# Fitting an antibody to a BrnT family toxin

The chemical problem at this site was one of mixed character. Nonpolar side chains of the target, a bacterial BrnT family toxin, lay close to acids, lysines and exposed backbone. A binder had to cover the greasy parts while compensating any polar group that it cut off from water.

Target sequence: MTQLGWDEAKNLRNALKHSVNFLAMKDFDWHSVLESTDDRNNYGETRYTAIGYLKDRLHVCIYTERKGLRRIISLRKANARERRLYEEKTQKTRGKQKNRIDE

The starting binder was an antibody Fv, made of heavy-chain and light-chain variable domains: VH: QVQLQQPGAELVKPGASVKLSCKASGYTFTLHYMHWVKQRPGRGLEWIGRINPQYDSTKYNEKFKSKATLTVDKPSSTAYMQLSSLTSEDSAVYYCARLGFSGNSSFDYWGQGTTLTVSS VL: QAVVTQESALTTSPGETVTLTCRSSTGAVGPRNTANWVQEKPDHLFTGLIGGFNNRNPGVPARFSGSLIGDKAALTITGAQTEDEAIYFCALLGNNLAVFGGGTKLTVL

This is the structural model for those sequences.
Amino acid sequence: MTQLGWDEAKNLRNALKHSVNFLAMKDFDWHSVLESTDDRNNYGETRYTAIGYLKDRLHVCIYTERKGLRRIISLRKANARERRLYEEKTQKTRGKQKNRIDE
Amino acid sequence: QVQLQQPGAELVKPGASVKLSCKASGYTFTLHYMHWVKQRPGRGLEWIGRINPQYDSTKYNEKFKSKATLTVDKPSSTAYMQLSSLTSEDSAVYYCARLGFSGNSSFDYWGQGTTLTVSS
Amino acid sequence: QAVVTQESALTTSPGETVTLTCRSSTGAVGPRNTANWVQEKPDHLFTGLIGGFNNRNPGVPARFSGSLIGDKAALTITGAQTEDEAIYFCALLGNNLAVFGGGTKLTVL
């Protein structure tokens, strides 16, 4: 089971910059997330960009994994481009989900 | 200085509902979860639930899911707990308690408690 | 549902070291089930002491420390003082839930 963690100095900086506390990620909707990977170089850990819902508002979360733990690096509301990207990538999936699950 | 202000007492009749308030000051209200706790003599503390004021997202102790409803008013930095269908078992002191900022959080600041008396 | 168990009462004397414990019915207490220690003094005066690993809240005296001892959380008061006479609650926070123990009445004679 993946647990959440973070550096508290990063959490404070994120809250000052974006007005969001990383604790909110305990309510993040991982089931409908649009996720991509970034920076697969061997110098650093793999970073993931996750676009998903906190309640009814899309957010962008950047995290890494360390020792079975998701370490949150940043969290903010999605901008208009990111919302459009999410909608574009999930449009056909929504139609498929509605009509194809009955098989 | 962080403060959580609660009314000292409420007197209500069985079967009614009551809305208990917790006015927060001295910090950024939306960055901290607010928890609610029940205390009866000889029964210790019972956790009722919590709300994230940023998103109005709630979690409840299963025992209290049909009894308590947690809300916030962001402009006034006030958390509320509504208790429904009151019985004598609901007579208790009710506290709001702030969760500290960090992920290894404490219940760092507490209100003084509201004594609820349910009396016929 | 988890049950959190604490000693019902302990007695100590000024200057002594006393340790209060907190155990979960569902397994070991650890970093992922963060322990929170809260002090209740007369007239419903609650003070958060310690959260997480060993994070004292601002203004909490250094004589209070938190630790893990085996599968339990522990609150140690090194050099207890008469004003430490109080009820001490443990709360375990995990899985978006919190569970309080029954509290330990500490008497300082």

Residues are numbered sequentially along each chain, without an antibody numbering scheme. All structures and binding changes came from a computational model, and none was measured. Each mutant carried one swap and was compared with the running best, initially the starting design.

## Heavy-chain CDR-H1 and CDR-H3

With heavy-chain Y33F, predicted binding improved. Tyr33, in CDR-H1, had packed against target Leu23 and hydrogen-bonded to its backbone. Phenylalanine kept the packing and gave up the bond. A hydroxyl must shed water to enter an interface, and this one may not have repaid that cost beside a nonpolar leucine. The mutant became the running best.

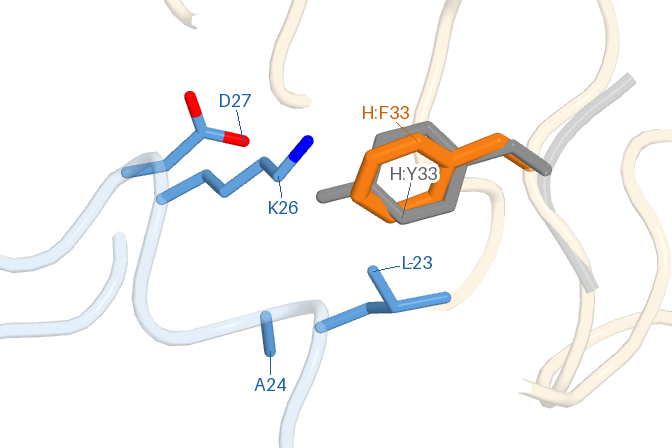
Heavy-chain Y33F near target Leu23, Ala24, Lys26 and Asp27, with the old side chain gray, the new one orange and target residues blue. The close-ups each come from a single predicted structure, whose polar contacts are dashed; the text follows the consensus of the predictions, so the two can differ.

The heavy-chain swap S106P tightened the binder's predicted hold on the target. Neither serine nor proline made a steady target contact from this CDR-H3 position, so contacts did not explain the gain. Proline restricts backbone rotation and may have steadied the loop in a useful shape. The swap was carried forward alongside Y33F.

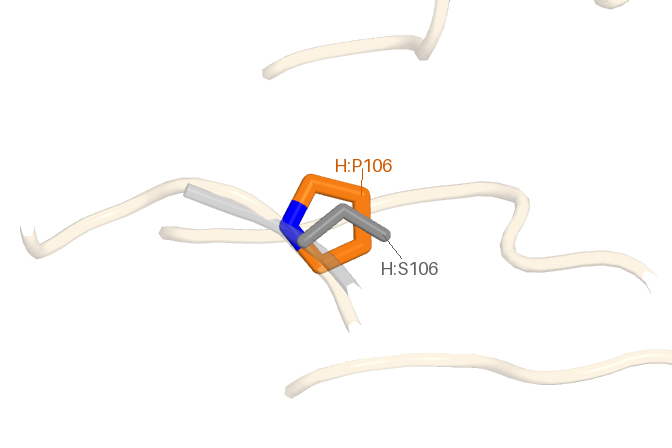
Heavy-chain S106P, with no target residue close enough to be drawn.

## Aromatic side chains in CDR-H2 and CDR-H3

With heavy-chain Y55R in place, predicted binding was far weaker than for the running best. Tyr55, in CDR-H2, had lain against target Ala24, Leu54 and His59 and hydrogen-bonded to the histidine. The arginine mutant could not be placed reliably on the target. A flexible, charged side chain was probably a poor substitute for a ring on this largely nonpolar patch. Tyr55 stayed.

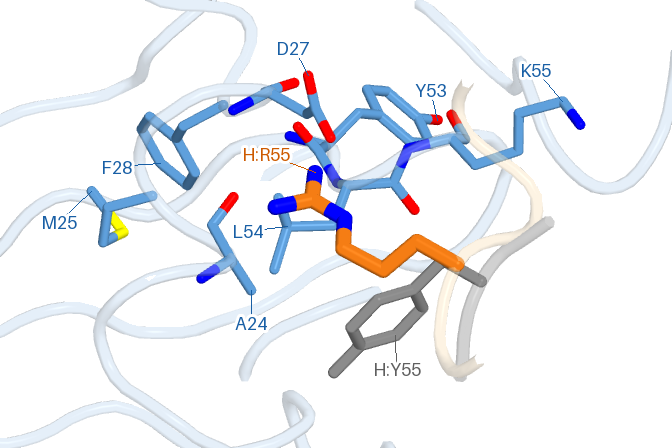
Heavy-chain Y55R laid onto the earlier design's pose, near target Ala24, Asp27, Leu54 and Lys55.

Once heavy-chain F101T was introduced, the binder was predicted to bind far more loosely. Phe101, in CDR-H3, had packed against target Asn11, Leu12, Ala15 and Asn21, while its backbone hydrogen-bonded to Asn21. The model found no convincing arrangement for the mutant. Threonine, short and partly polar, presumably could not fill the ring's space, and the swap was dropped.

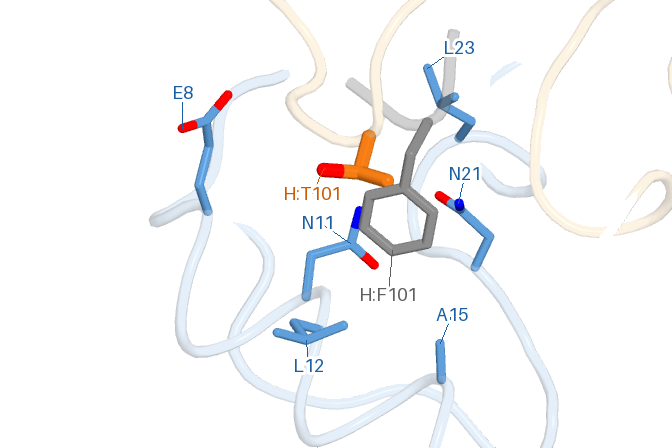
Heavy-chain F101T with target Glu8, Asn11, Leu12, Ala15, Asn21 and Leu23.

## Around target Lys26 and Asp27

With light-chain N96G, predicted binding held steady. Asn96, in CDR-L3, had rested against target Lys26 and hydrogen-bonded to its backbone, whereas glycine only grazed that residue. The asparagine's contacts therefore seemed to contribute little, perhaps because water could serve the same backbone equally well. The running best kept Asn96.

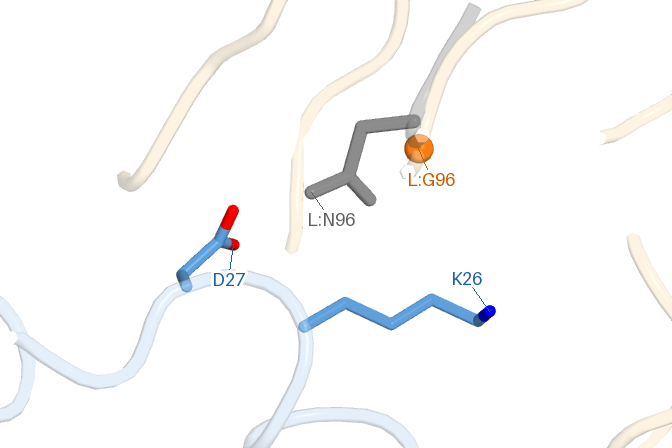
Light-chain N96G beside target Lys26 and Asp27.

The heavy-chain swap S57K greatly loosened the predicted hold. Ser57, in CDR-H2, had sat against target Asp27 and hydrogen-bonded to it; with lysine, the binding geometry became uncertain. Opposite charges attract, but heavy-chain Arg50 already formed a salt bridge with Asp27, and target Lys55 lay nearby. A long, positive side chain may have been both crowded and repelled. Ser57 was retained.

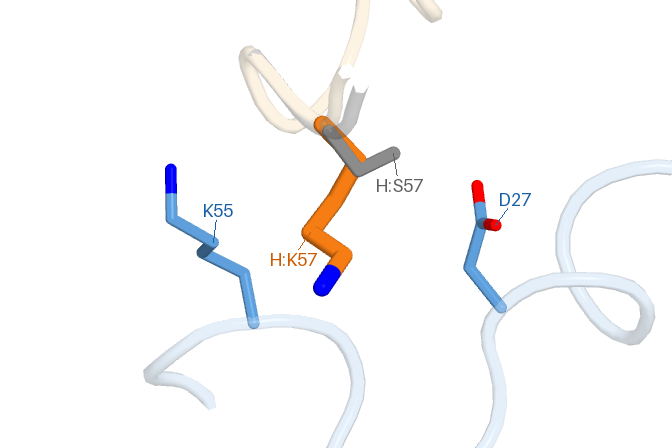
Heavy-chain S57K laid onto the earlier design's pose, beside target Asp27 and Lys55.

## CDR-H3 against the target's N-terminal strand and helix

With heavy-chain G103M in place, predicted binding was stronger than for the running best. In that design, Gly103 had only brushed target Trp6, Glu8 and Leu23. Methionine packed against Leu4 and Trp6, and its backbone made a hydrogen bond to Glu8, as the glycine's had in the starting design. Its flexible, nonpolar side chain probably covered greasy surface that glycine could not reach. G103M joined Y33F and S106P in the running best.

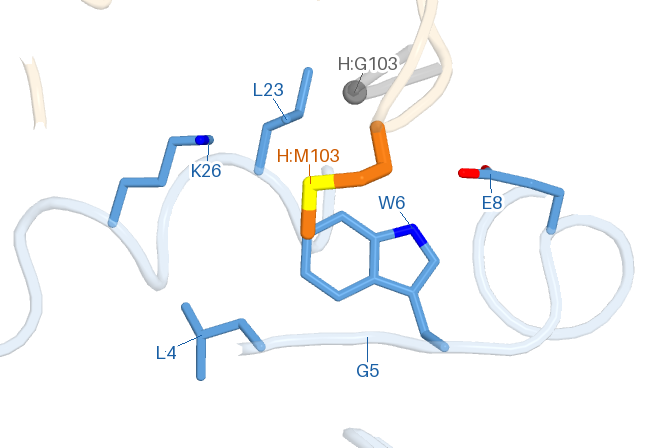
Heavy-chain G103M among target Leu4, Trp6, Glu8, Leu23 and Lys26.

Once heavy-chain F101L was made, the binder was expected to bind much more loosely. The phenylalanine's contacts with target Asn11, Leu12, Ala15 and Asn21 gave way to a complex that could not be modelled with confidence. Leucine is nonpolar, so taken with the threonine result, this suggested that the site needed the size and flat shape of a ring. Phe101 stayed.

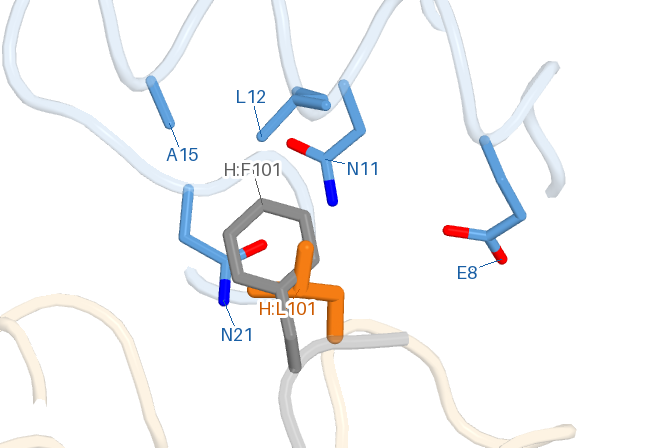
Heavy-chain F101L with target Glu8, Asn11, Leu12, Ala15 and Asn21.

## CDR-H1 and CDR-H2 around target Leu23 and Ala24

With heavy-chain Y55F, predicted binding was essentially unchanged. Phenylalanine lost the tyrosine's hydrogen bond to target His59, but still packed against Ala24, Leu54 and His59, and also reached Val20. The ring thus appeared to matter more than the hydroxyl, although the added packing may have offset the lost bond. The running best kept tyrosine.

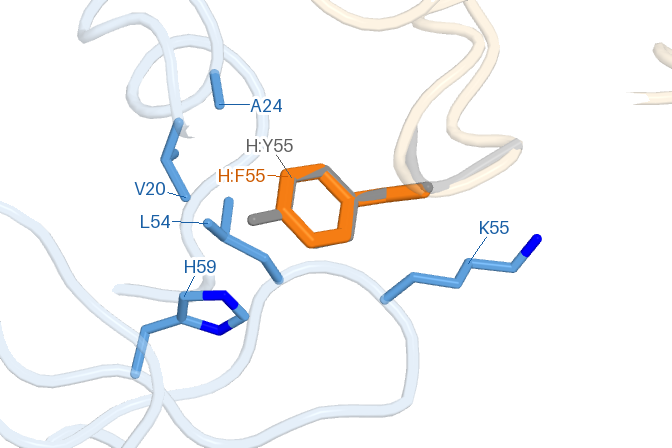
Heavy-chain Y55F near target Val20, Ala24, Leu54 and His59.

The heavy-chain swap F33I left the predicted hold far looser. In the running best, Phe33 lay against both target Leu23 and Lys26, while isoleucine scarcely reached Leu23. Tyrosine and phenylalanine had both packed here, so a shorter side chain, branched near the backbone, probably could not span the gap. Phe33 was retained.

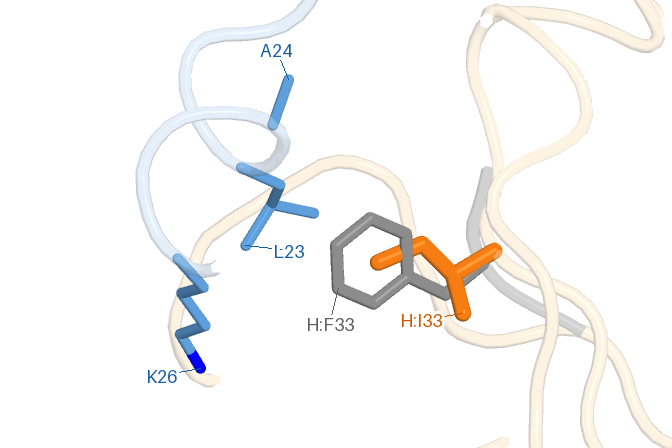
Heavy-chain F33I with target Leu23, Ala24 and Lys26.

## Polar positions in CDR-H2 and CDR-L1

With heavy-chain D56E in place, predicted binding was about the same as for the running best. Aspartate and glutamate both hydrogen-bonded to target Lys55 through their own backbone, which may explain why side-chain length mattered little. Elsewhere, heavy-chain Leu31 lost its packing on target Val20 without an evident net cost. The swap was not kept.

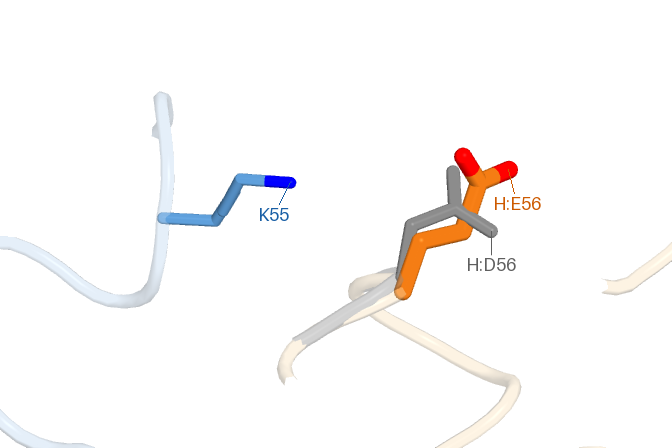
Heavy-chain D56E beside target Lys55.

Once heavy-chain S57T was introduced, the binder was predicted to bind as before. Threonine preserved the serine's hydrogen bond and packing with target Asp27 and added contact with Lys55. Unlike lysine, it remained small and uncharged, which seemed to suit the position, but its extra methyl group brought no clear gain. Ser57 stayed.

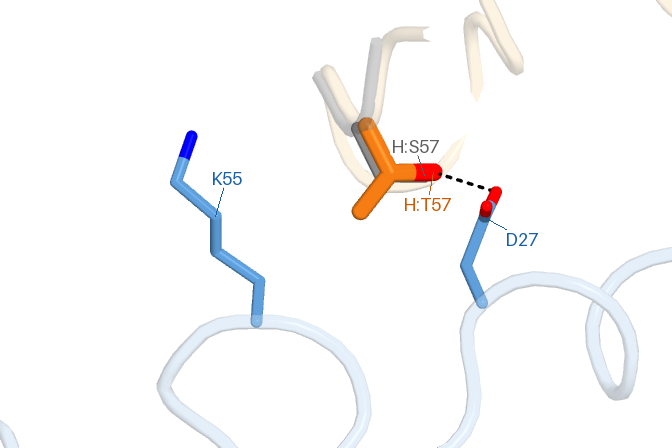
Heavy-chain S57T beside target Asp27 and Lys55.

With light-chain R32Q, predicted binding held level. Arg32, in CDR-L1, had hydrogen-bonded to the backbone of target Met1 and packed against Gln3. Glutamine kept that packing and hydrogen-bonded to Gln3 instead. One polar contact apparently stood in for another, with no need for a positive charge. The running best was unchanged.

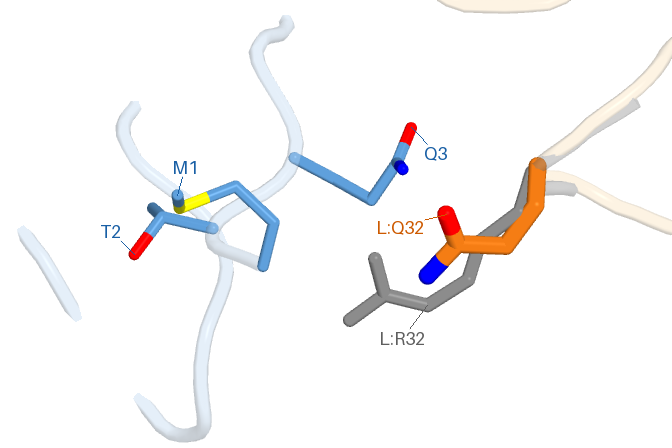
Light-chain R32Q near target Met1, Thr2 and Gln3.

## The patches around target Ala15 and Leu54

The heavy-chain swap F101Y made the predicted hold much looser. Tyrosine kept the phenylalanine's contacts with target Asn11 and Asn21 and gained a hydrogen bond to the Asn11 backbone, but no longer packed on Leu12 or Ala15. Heavy-chain Leu31 also came away from target Ala15 and Val20. Accommodating the hydroxyl probably displaced the ring and its neighbors, costing more than the new bond returned. Phe101 was retained.

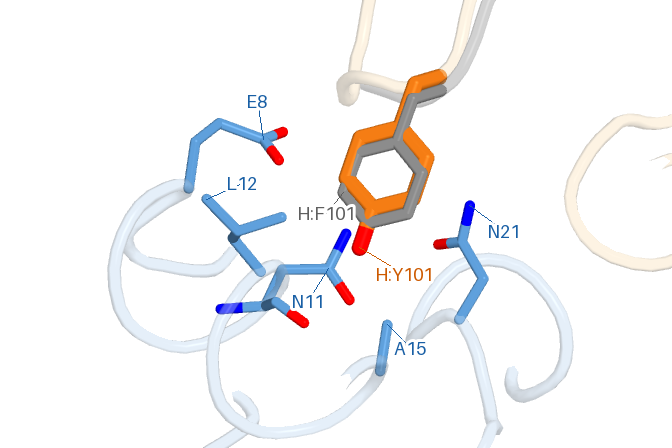
Heavy-chain F101Y with target Glu8, Asn11, Leu12, Ala15 and Asn21.

With heavy-chain Y55H in place, predicted binding was far weaker than for the running best. The binder shifted, and histidine left the tyrosine's patch of target Ala24, Leu54 and His59, only skimming Gly68. Heavy-chain Phe33 lost its packing on target Lys26, heavy-chain Met103 lost Leu4, and heavy-chain Gln54 lost its hydrogen bond to the target's Ser19 backbone. A smaller, more polar ring seemed unable to anchor this region, and the swap was discarded.

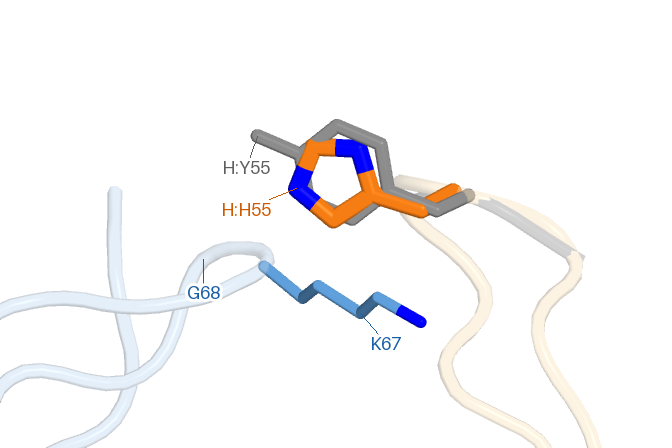
Heavy-chain Y55H near target Lys67 and Gly68, with the old binder laid onto the new pose.

Once heavy-chain Y55E was made, the binder was predicted to bind far more loosely. No dependable placement emerged to replace the tyrosine's fit against target Ala24, Leu54 and His59. Since arginine had also fared badly and phenylalanine had been tolerated, the likely requirement was a broad, largely nonpolar ring, which neither charged residue supplied. Tyr55 stayed.

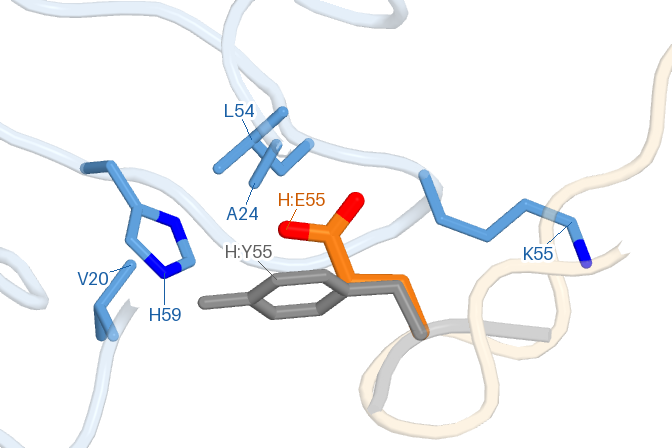
Heavy-chain Y55E laid onto the earlier design's pose, near target Val20, Ala24, Leu54, Lys55 and His59.

## What the target wanted from a binder

The best design overall combined heavy-chain Y33F, S106P and G103M. It was predicted to bind far better than the starting design, and its interface was modelled with confidence.

Final sequence: VH: QVQLQQPGAELVKPGASVKLSCKASGYTFTLHFMHWVKQRPGRGLEWIGRINPQYDSTKYNEKFKSKATLTVDKPSSTAYMQLSSLTSEDSAVYYCARLGFSMNSPFDYWGQGTTLTVSS VL: QAVVTQESALTTSPGETVTLTCRSSTGAVGPRNTANWVQEKPDHLFTGLIGGFNNRNPGVPARFSGSLIGDKAALTITGAQTEDEAIYFCALLGNNLAVFGGGTKLTVL

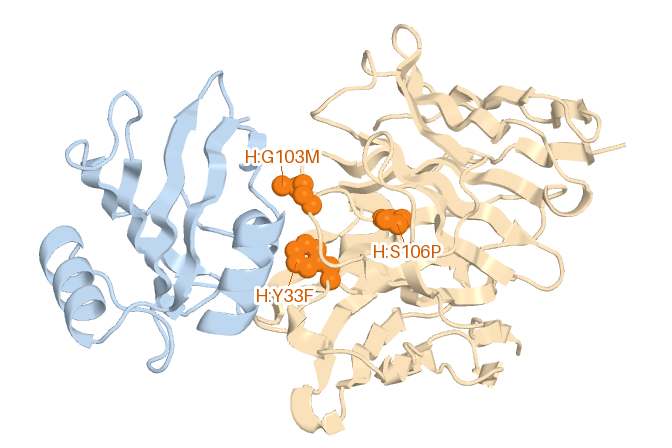
The whole final complex, with the target pale blue, the binder pale orange and side chains that differ from the start as orange spheres.

The predictions favored an interface carried by heavy-chain aromatic rings. Position 101 needed phenylalanine, among the residues tried, against target Asn11, Leu12, Ala15 and Asn21. Position 55 accepted tyrosine or phenylalanine against target Ala24, Leu54 and His59. Position 33 did best with phenylalanine against target Leu23 and Lys26. The model also favored methionine at heavy-chain 103, reaching target Leu4 and Trp6, and proline at heavy-chain 106, away from direct contact.

Beside target Asp27, the predictions favored a small hydroxyl-bearing residue at heavy-chain 57. The neighboring salt bridge from heavy-chain Arg50 persisted, but its worth was never tested. Heavy-chain 56 and light-chain 32 and 96 tolerated the swaps tried.

The predictions argued against replacing the key rings with aliphatic, small polar or charged side chains, against histidine at heavy-chain 55, and against lysine at heavy-chain 57. They also disfavored a ring hydroxyl at heavy-chain 33 or 101, even though it formed a hydrogen bond in both places. On this target, the model rewarded well-fitted nonpolar packing more consistently than additional hydrogen bonds.